The target is a NUDIX domain-containing protein from Actinomadura harenae.

Target sequence: MRIRSQTAAARERVVTEEGCSVIKHATASVLILCRRWADARWRMALIRHPRLDLWMVPGGHVEENENTAEAAVREAREETGLSGLRLLPAPGPRLPEGFPLRSVPQPWWITELTRCPPDNHLDQPHGHIDHIWLMGCQEPAPAAPGEHPLEWFTAEQIAALQEIPPDTQVLAAMVFAELDEHTGLAGIVTATA

Starting minibinder sequence: MKSNSMMNRIIEDLEEEFGAEFTDEIISQLISMGKYYVDNNDDPTYESIKEELKEYLDELEKQ

Backbone model:
Amino acid sequence: MRIRSQTAAARERVVTEEGCSVIKHATASVLILCRRWADARWRMALIRHPRLDLWMVPGGHVEENENTAEAAVREAREETGLSGLRLLPAPGPRLPEGFPLRSVPQPWWITELTRCPPDNHLDQPHGHIDHIWLMGCQEPAPAAPGEHPLEWFTAEQIAALQEIPPDTQVLAAMVFAELDEHTGLAGIVTATA
Amino acid sequence: MKSNSMMNRIIEDLEEEFGAEFTDEIISQLISMGKYYVDNNDDPTYESIKEELKEYLDELEKQ
Repeated sequence: MRIRSQTAAARERVVTEEGCSVIKHATASVLILCRRWADARWRMALIRHPRLDLWMVPGGHVEENENTAEAAVREAREETGLSGLRLLPAPGPRLPEGFPLRSVPQPWWITELTRCPPDNHLDQPHGHIDHIWLMGCQEPAPAAPGEHPLEWFTAEQIAALQEIPPDTQVLAAMVFAELDEHTGLAGIVTATA
Repeated sequence: MKSNSMMNRIIEDLEEEFGAEFTDEIISQLISMGKYYVDNNDDPTYESIKEELKEYLDELEKQ
């Protein structure tokens, strides 16, 4: 049985105490890719969240004095301890040369979490707009201890994990499929990383 | 027992309490809520995390 007939329908509508209005904060999530092992296979970094006991991608809130790209890099470094990280350019048109405002790298995807509990950024329930980044990594051994244990997984390993969020598992599978096709993604990762 | 993950066990308990098998969308929502709850609470417990998530599920039912 589903959670009452309304639960699946409600996921398609944002519902708050005020009806249709909710405060939303920006967050960042990072898929870190590396191909430095002897088998020449791509792997993705996951961290083990110590309290949830799940494999997750690095990520967290965008802080007041940074943009979402800066948050992605900061979270990746803090949580994994990796060095040699570089943002991978998302596909799409670029701002023209000489544009009168500073250009910021684009995330690859944006998703929304409709409800988060109160946290240290807002002491009331709110939503998160998650900005999803790809990063290349040249040095898979952490330069320093990260905040969480780190492991590198192949596509097959992630597909078999049971202790991973479903959205992370789906997204990882899509990214690995793009890498295997020798498409523009593989060229971008190799050139940038 | 198929998983040692505290979060997976909490979700399984909630599925049993609600008599439901949650969709991937609901599971991903609950995991993200759990992450931010535990990251921002001094002393989260199995029961406190589960109760926070249950409040969300109960509110969904009111709609």

Every structure and effect on binding described here comes from computation, not experiment.

## Mutant 1: I31W+E59L+E61D

Binder Ile31 rests on target Leu54 and Pro165, Glu59 grazes target Arg115, and Glu61 forms a salt bridge with target Arg4. This mutant is predicted to engage the target less strongly than the starting design, which remains the incumbent, the best so far. Trp31 reaches more of the target, but the binder shifts and the salt bridge disappears. Either the added bulk or the shortened acid could be responsible.

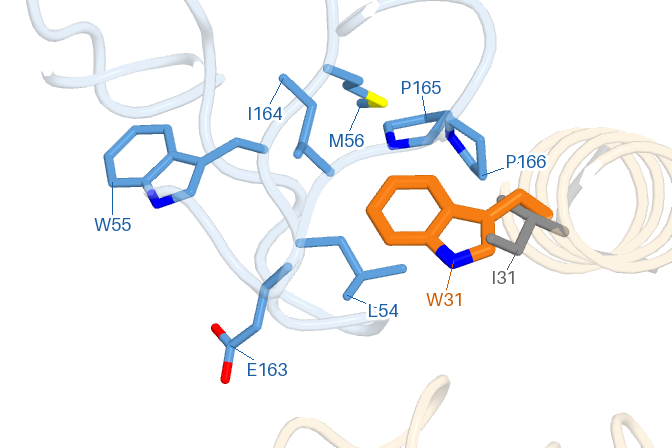
I31W near target Leu54 and Pro165, with the old side chain gray, the new one orange and target residues blue. Here and below, any dashes link polar atoms that lie close in one sampled model; the text goes by what most predictions agree on, which may be fewer bonds.

## Mutant 2: E25I+S28N+E52D

Binder Glu25 touches target Arg11, Ser28 hydrogen-bonds to target Asp167, and Glu52 meets target Pro117. Predicted affinity declines sharply. No reliable binding arrangement emerges, so disruption of the serine's bonds is only a possible cause.

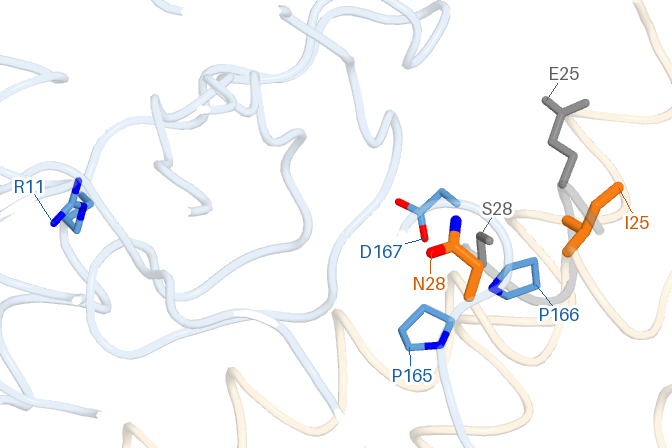
S28N and E25I with target Arg11, Pro166 and Asp167.

## Mutant 3: S5Y+E25D+Q29H

Binder Ser5 bonds to the target backbone at Leu52 and Asp53, Glu25 touches target Arg11, and Gln29 contacts target Leu113 and Arg115. The combination is computed to be very unfavorable for binding. The binder cannot be placed with confidence; perhaps tyrosine does not fit where serine approaches the backbone.

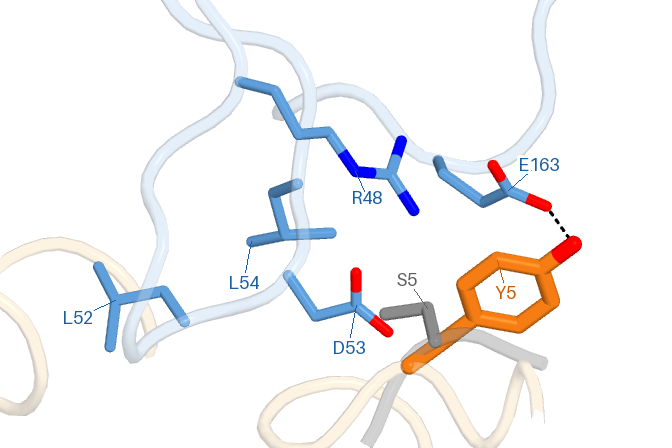
S5Y beside target Leu52, Asp53 and Glu163.

## Mutant 4: A20W+D24Y+E25W+L60N

Binder Asp24 and Glu25 lie against target Pro166 and Arg11 respectively, while binder Ala20 and Leu60 make little or no contact. Modelled binding deteriorates greatly versus the incumbent. The complex is uncertain, though the new aromatic rings may be hard to accommodate.

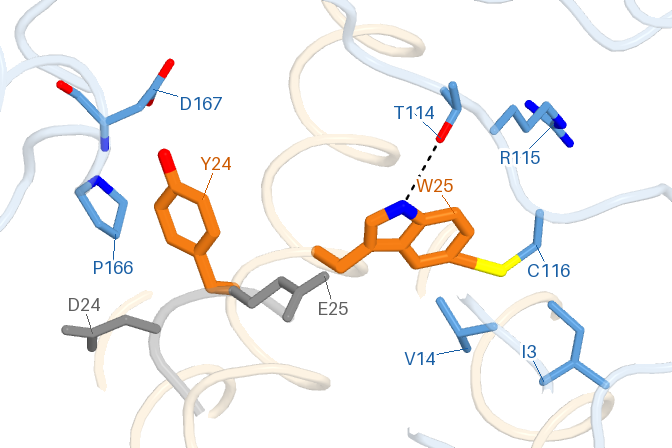
D24Y and E25W with target Arg115, Pro166 and Asp167.

## Mutant 5: M7G+G19D+Y36D+N40T

Binder Met7 covers target Leu52 and Leu54, Tyr36 sits among target Thr27, His61, Cys116 and His128, and Asn40 bonds to target Asn120. Binder Gly19 has no lasting partner. The mutant is expected to bind far less strongly than the incumbent. It has no dependable placement, plausibly because the methionine and aromatic packing are removed.

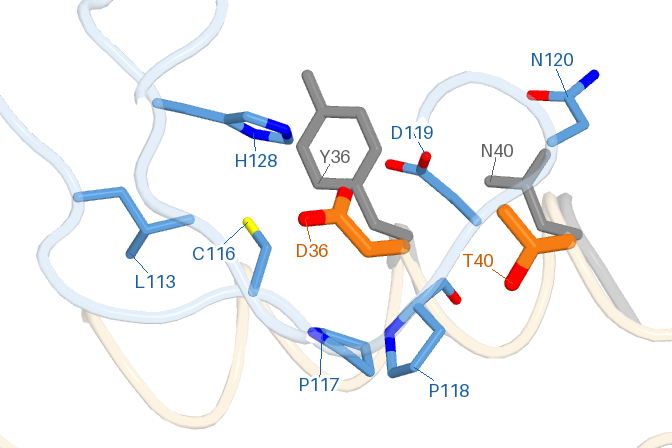
Y36D and N40T, laid onto the earlier pose, near target Cys116, Asn120 and His128.

## Mutant 6: I27V+I49M+E52Y

Binder Ile27 touches target Pro166, Ile49 has no persistent contact, and Glu52 meets target Pro117. Predicted affinity improves, and this mutant becomes the incumbent. Val27 keeps its partner and Met49 brushes target Leu52. As the binder shifts, Tyr52 bonds to the backbone of target Pro117 and packs against that residue and Asp119. A ring probably suits this proline and nearby acid better than glutamate does, although its contribution is not isolated.

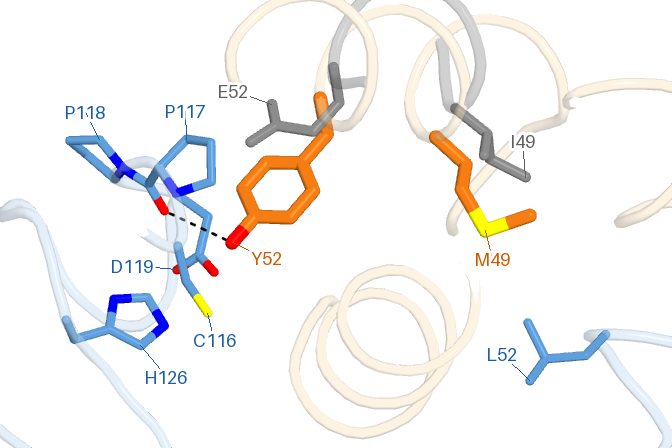
E52Y and I49M with target Leu52, Pro117 and Asp119.

## Mutant 7: N4D+M7A+Y52E+K62E

Binder Met7 contacts target Leu52 and Leu54, and Tyr52 covers target Pro117 and Asp119; binder Asn4 and Lys62 are peripheral. The set is predicted to be unfavorable for binding. Ala7 keeps the same partners and Asp4 gains a backbone bond to target Glu163, but Glu52 retains only the proline packing. Losing tyrosine is a plausible cost, as is shrinking methionine.

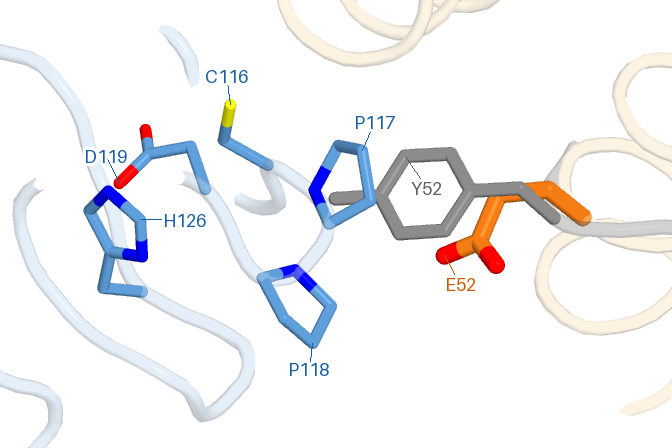
Y52E beside target Pro117 and Asp119.

## Mutant 8: Q29F+V38Y+Y52I+E59Q

Binder Gln29 touches target Leu113, Val38 meets target Arg51 and Leu52, Tyr52 bonds to target Pro117, and Glu59 lacks a steady partner. Computed binding deteriorates steeply. The binder moves, Phe29 adds target Thr114, Tyr38 trades target Leu52 for His49, and Ile52 loses its hold. Crowding at binder position 38 may compound that loss.

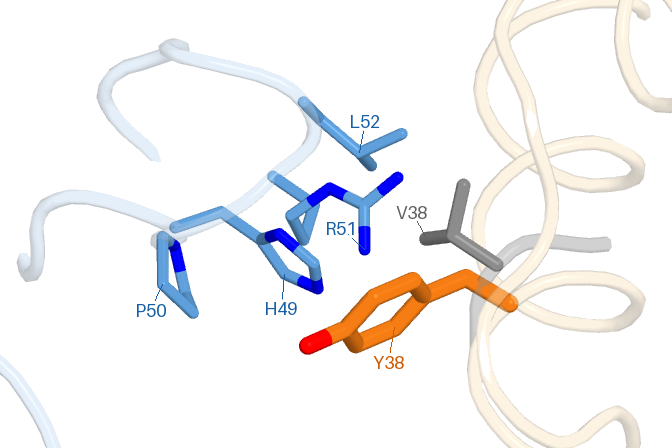
V38Y near target His49, Arg51 and Leu52.

## Mutant 9: G34A+N40D

Binder Gly34 grazes target Leu52, and Asn40 now rests on target His121. This mutant is predicted to engage the target more strongly and becomes the incumbent. Asp40 adds a hydrogen bond to target His61, while Ala34 still makes only light contact. The new bond may help, as may alanine's greater preference for a helix.

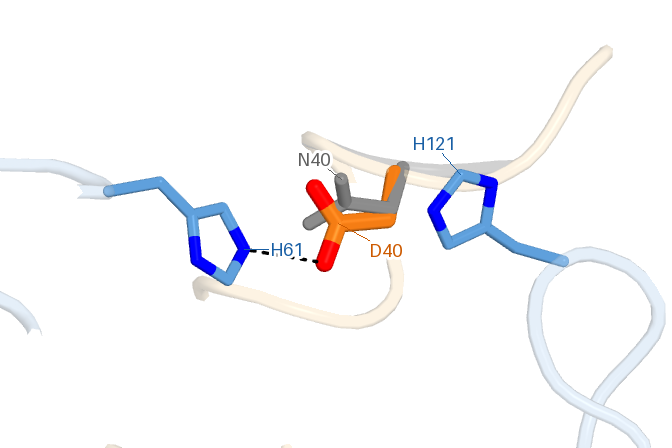
N40D with target His61 and His121.

## Mutant 10: S5A+N8Q+M33Y+M49R

Binder Ser5 bonds to target Leu52 and Asp53, and Asn8 to target Gln162. Binder Met33 covers target Leu113 and Cys116, while Met49 brushes target Leu52. Expected affinity falls far below the incumbent's. Gln8 keeps its bond, and Tyr33 and Arg49 gain bonds to the target backbone. However, the binder shifts and loses the bonds from its positions 5 and 7, which may matter more.

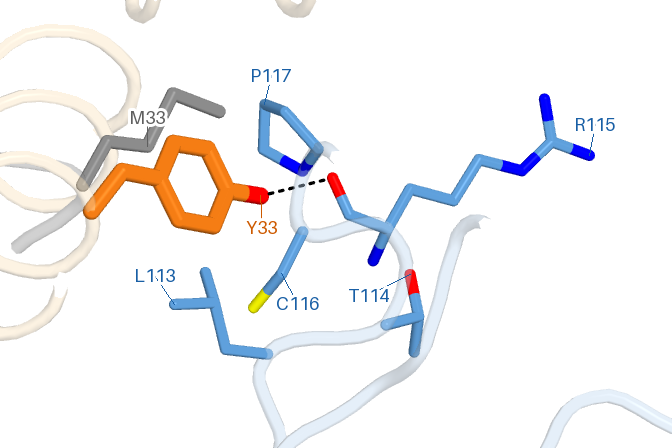
M33Y beside target Leu113, Arg115 and Cys116.

## Mutant 11: D24P+S32W+N41T+E55I

Binder Asp24 touches target Pro166, Ser32 scarcely reaches target Leu113, Asn41 bonds to target Asp119 through His121, and Glu55 meets target Pro117. These substitutions are computed to favor binding and are carried forward. Trp32 packs against target Met56 and bonds to target Asp167, the backbone of Thr41 bonds to target Arg51, and binder Pro24 and Ile55 keep their proline partners. Tryptophan probably fills underused space while supplying a hydrogen-bond donor, though the credit belongs to the set.

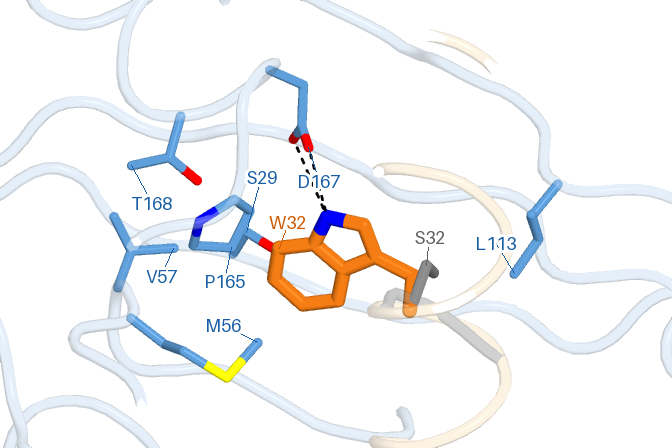
S32W among target Met56, Leu113 and Asp167.

## Mutant 12: M7F+V38I+Y52R+Q63I

Binder Met7 contacts target Leu52 and Leu54, Val38 meets target Arg51 and Leu52, Tyr52 covers target Pro117 and Asp119, and Gln63 grazes target Arg115. Modelled binding deteriorates greatly. Ile38 and Ile63 add packing, and Arg52 still bonds to the target backbone but leaves target Asp119. Phe7 loses its backbone bond and target Leu54, and binder Ser5 and Asn8 also lose bonds, suggesting a dislodged N-terminal segment.

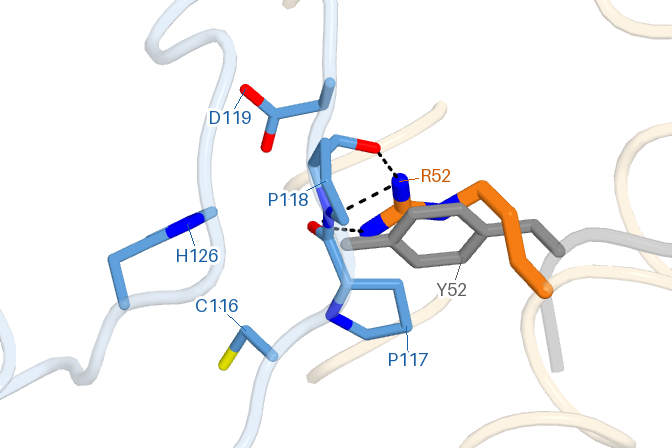
Y52R near target Pro117, Pro118 and Asp119.

## Mutant 13: A34V+Y37F+Y52Q+Y56L

Binder Ala34 and Tyr37 lightly touch target Leu52 and Asp119 respectively. Binder Tyr52 and Tyr56 share target Pro117, with Tyr56 also reaching target Arg115. The mutant is predicted to bind less strongly than the incumbent. Val34 remains marginal, and Phe37 and Leu56 contact the proline, but Gln52 hardly does. The new packing apparently fails to replace the tyrosines.

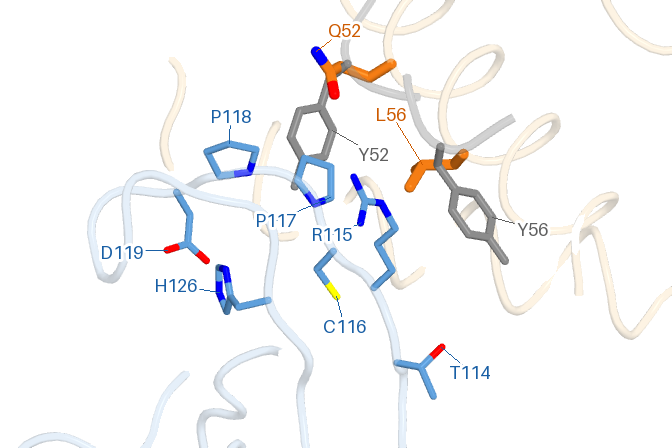
Y52Q and Y56L with target Arg115, Pro117 and Asp119.

## Mutant 14: M6E+K35N+Y36T+D39S

Binder Lys35, Tyr36 and Asp39 hydrogen-bond to target Gly59, Thr27 and His49 respectively, while binder Met6 skims target Arg51 through Asp53. Predicted affinity drops sharply. No trustworthy complex results, perhaps because shorter side chains on the second helix cannot reach their partners.

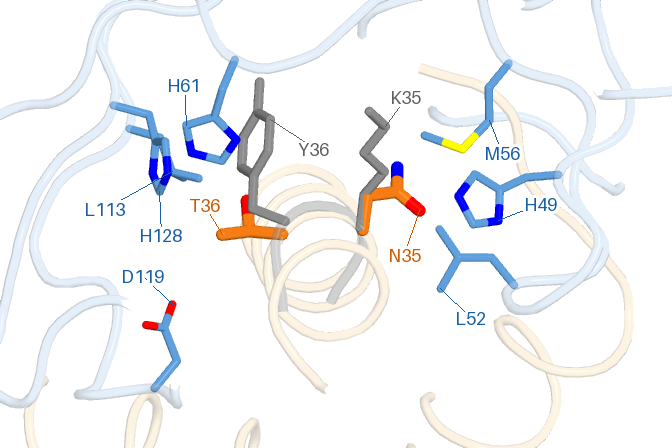
Y36T and K35N, laid onto the earlier pose, near target His49, Met56 and His61.

## Mutant 15: V27A+V38A+Q63N

Binder Val27 rests on target Pro166, Val38 meets target Arg51 and Leu52, and Gln63 grazes target Arg115. The set is computed to be roughly neutral for binding, and the incumbent stays. Both alanines lose some packing and Asn63 remains peripheral, suggesting that neither valine is essential.

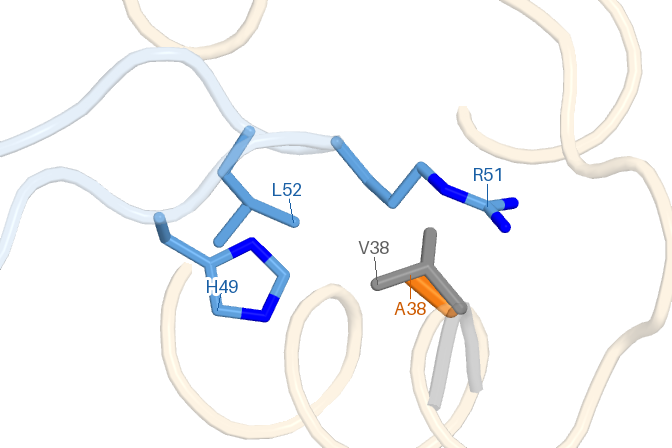
V38A beside target His49, Arg51 and Leu52.

## Mutant 16: S28E+Y52R+Q63M

Binder Ser28 bonds to target Asp167, Tyr52 bonds to target Pro117, and Gln63 brushes target Arg115. Predicted binding deteriorates severely versus the incumbent. The binder shifts, Arg52 pairs with target Asp123, and Met63 finds target Val14 and Cys116. Glu28 brings negative charge beside target Asp167, which loses contact with binder Trp32, so repulsion is a likely contributor.

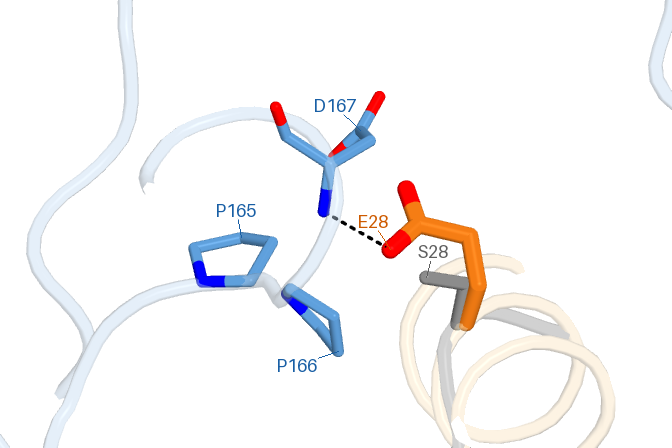
S28E near target Pro166 and Asp167, with the old binder laid onto the new pose.

## What the target wants

The best design is mutant 11, predicted to bind far better than the start, with a confidently modelled interface. It carries D24P+I27V+S32W+G34A+N40D+N41T+I49M+E52Y+E55I.

Final sequence: MKSNSMMNRIIEDLEEEFGAEFTPEIVSQLIWMAKYYVDDTDDPTYESMKEYLKIYLDELEKQ

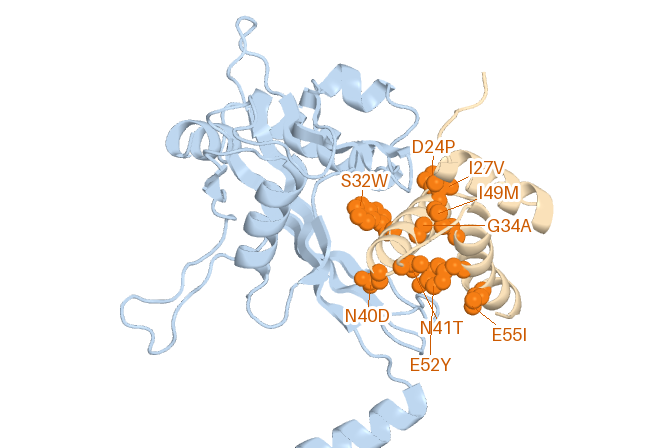
The final complex, with the target pale blue, the binder pale orange and side chains that differ from the start as orange spheres.

Because the substitutions come in groups, preferences at single positions are inferences. On the binder's second helix, the predictions favor a small, neutral Ser28 beside target Asp167, an aliphatic Ile31 against target Leu54, and a large Trp32 spanning target Met56 and Asp167. Further along, they favor keeping the binder's long Lys35, aromatic Tyr36 and hydrogen-bonding Asp39.

Elsewhere, they favor the binder's small, polar Ser5 and flexible, hydrophobic Met7 along target Leu52 through Leu54, and binder Tyr52 over target Pro117. Binder positions 27 and 38 appear to tolerate alanine.

The predictions discourage an acid at binder position 28, bulky rings at 5, 7, 31 or 38, shorter side chains at 35 and 36, and replacing Tyr52. New contacts that come at the expense of these anchors do not appear to pay.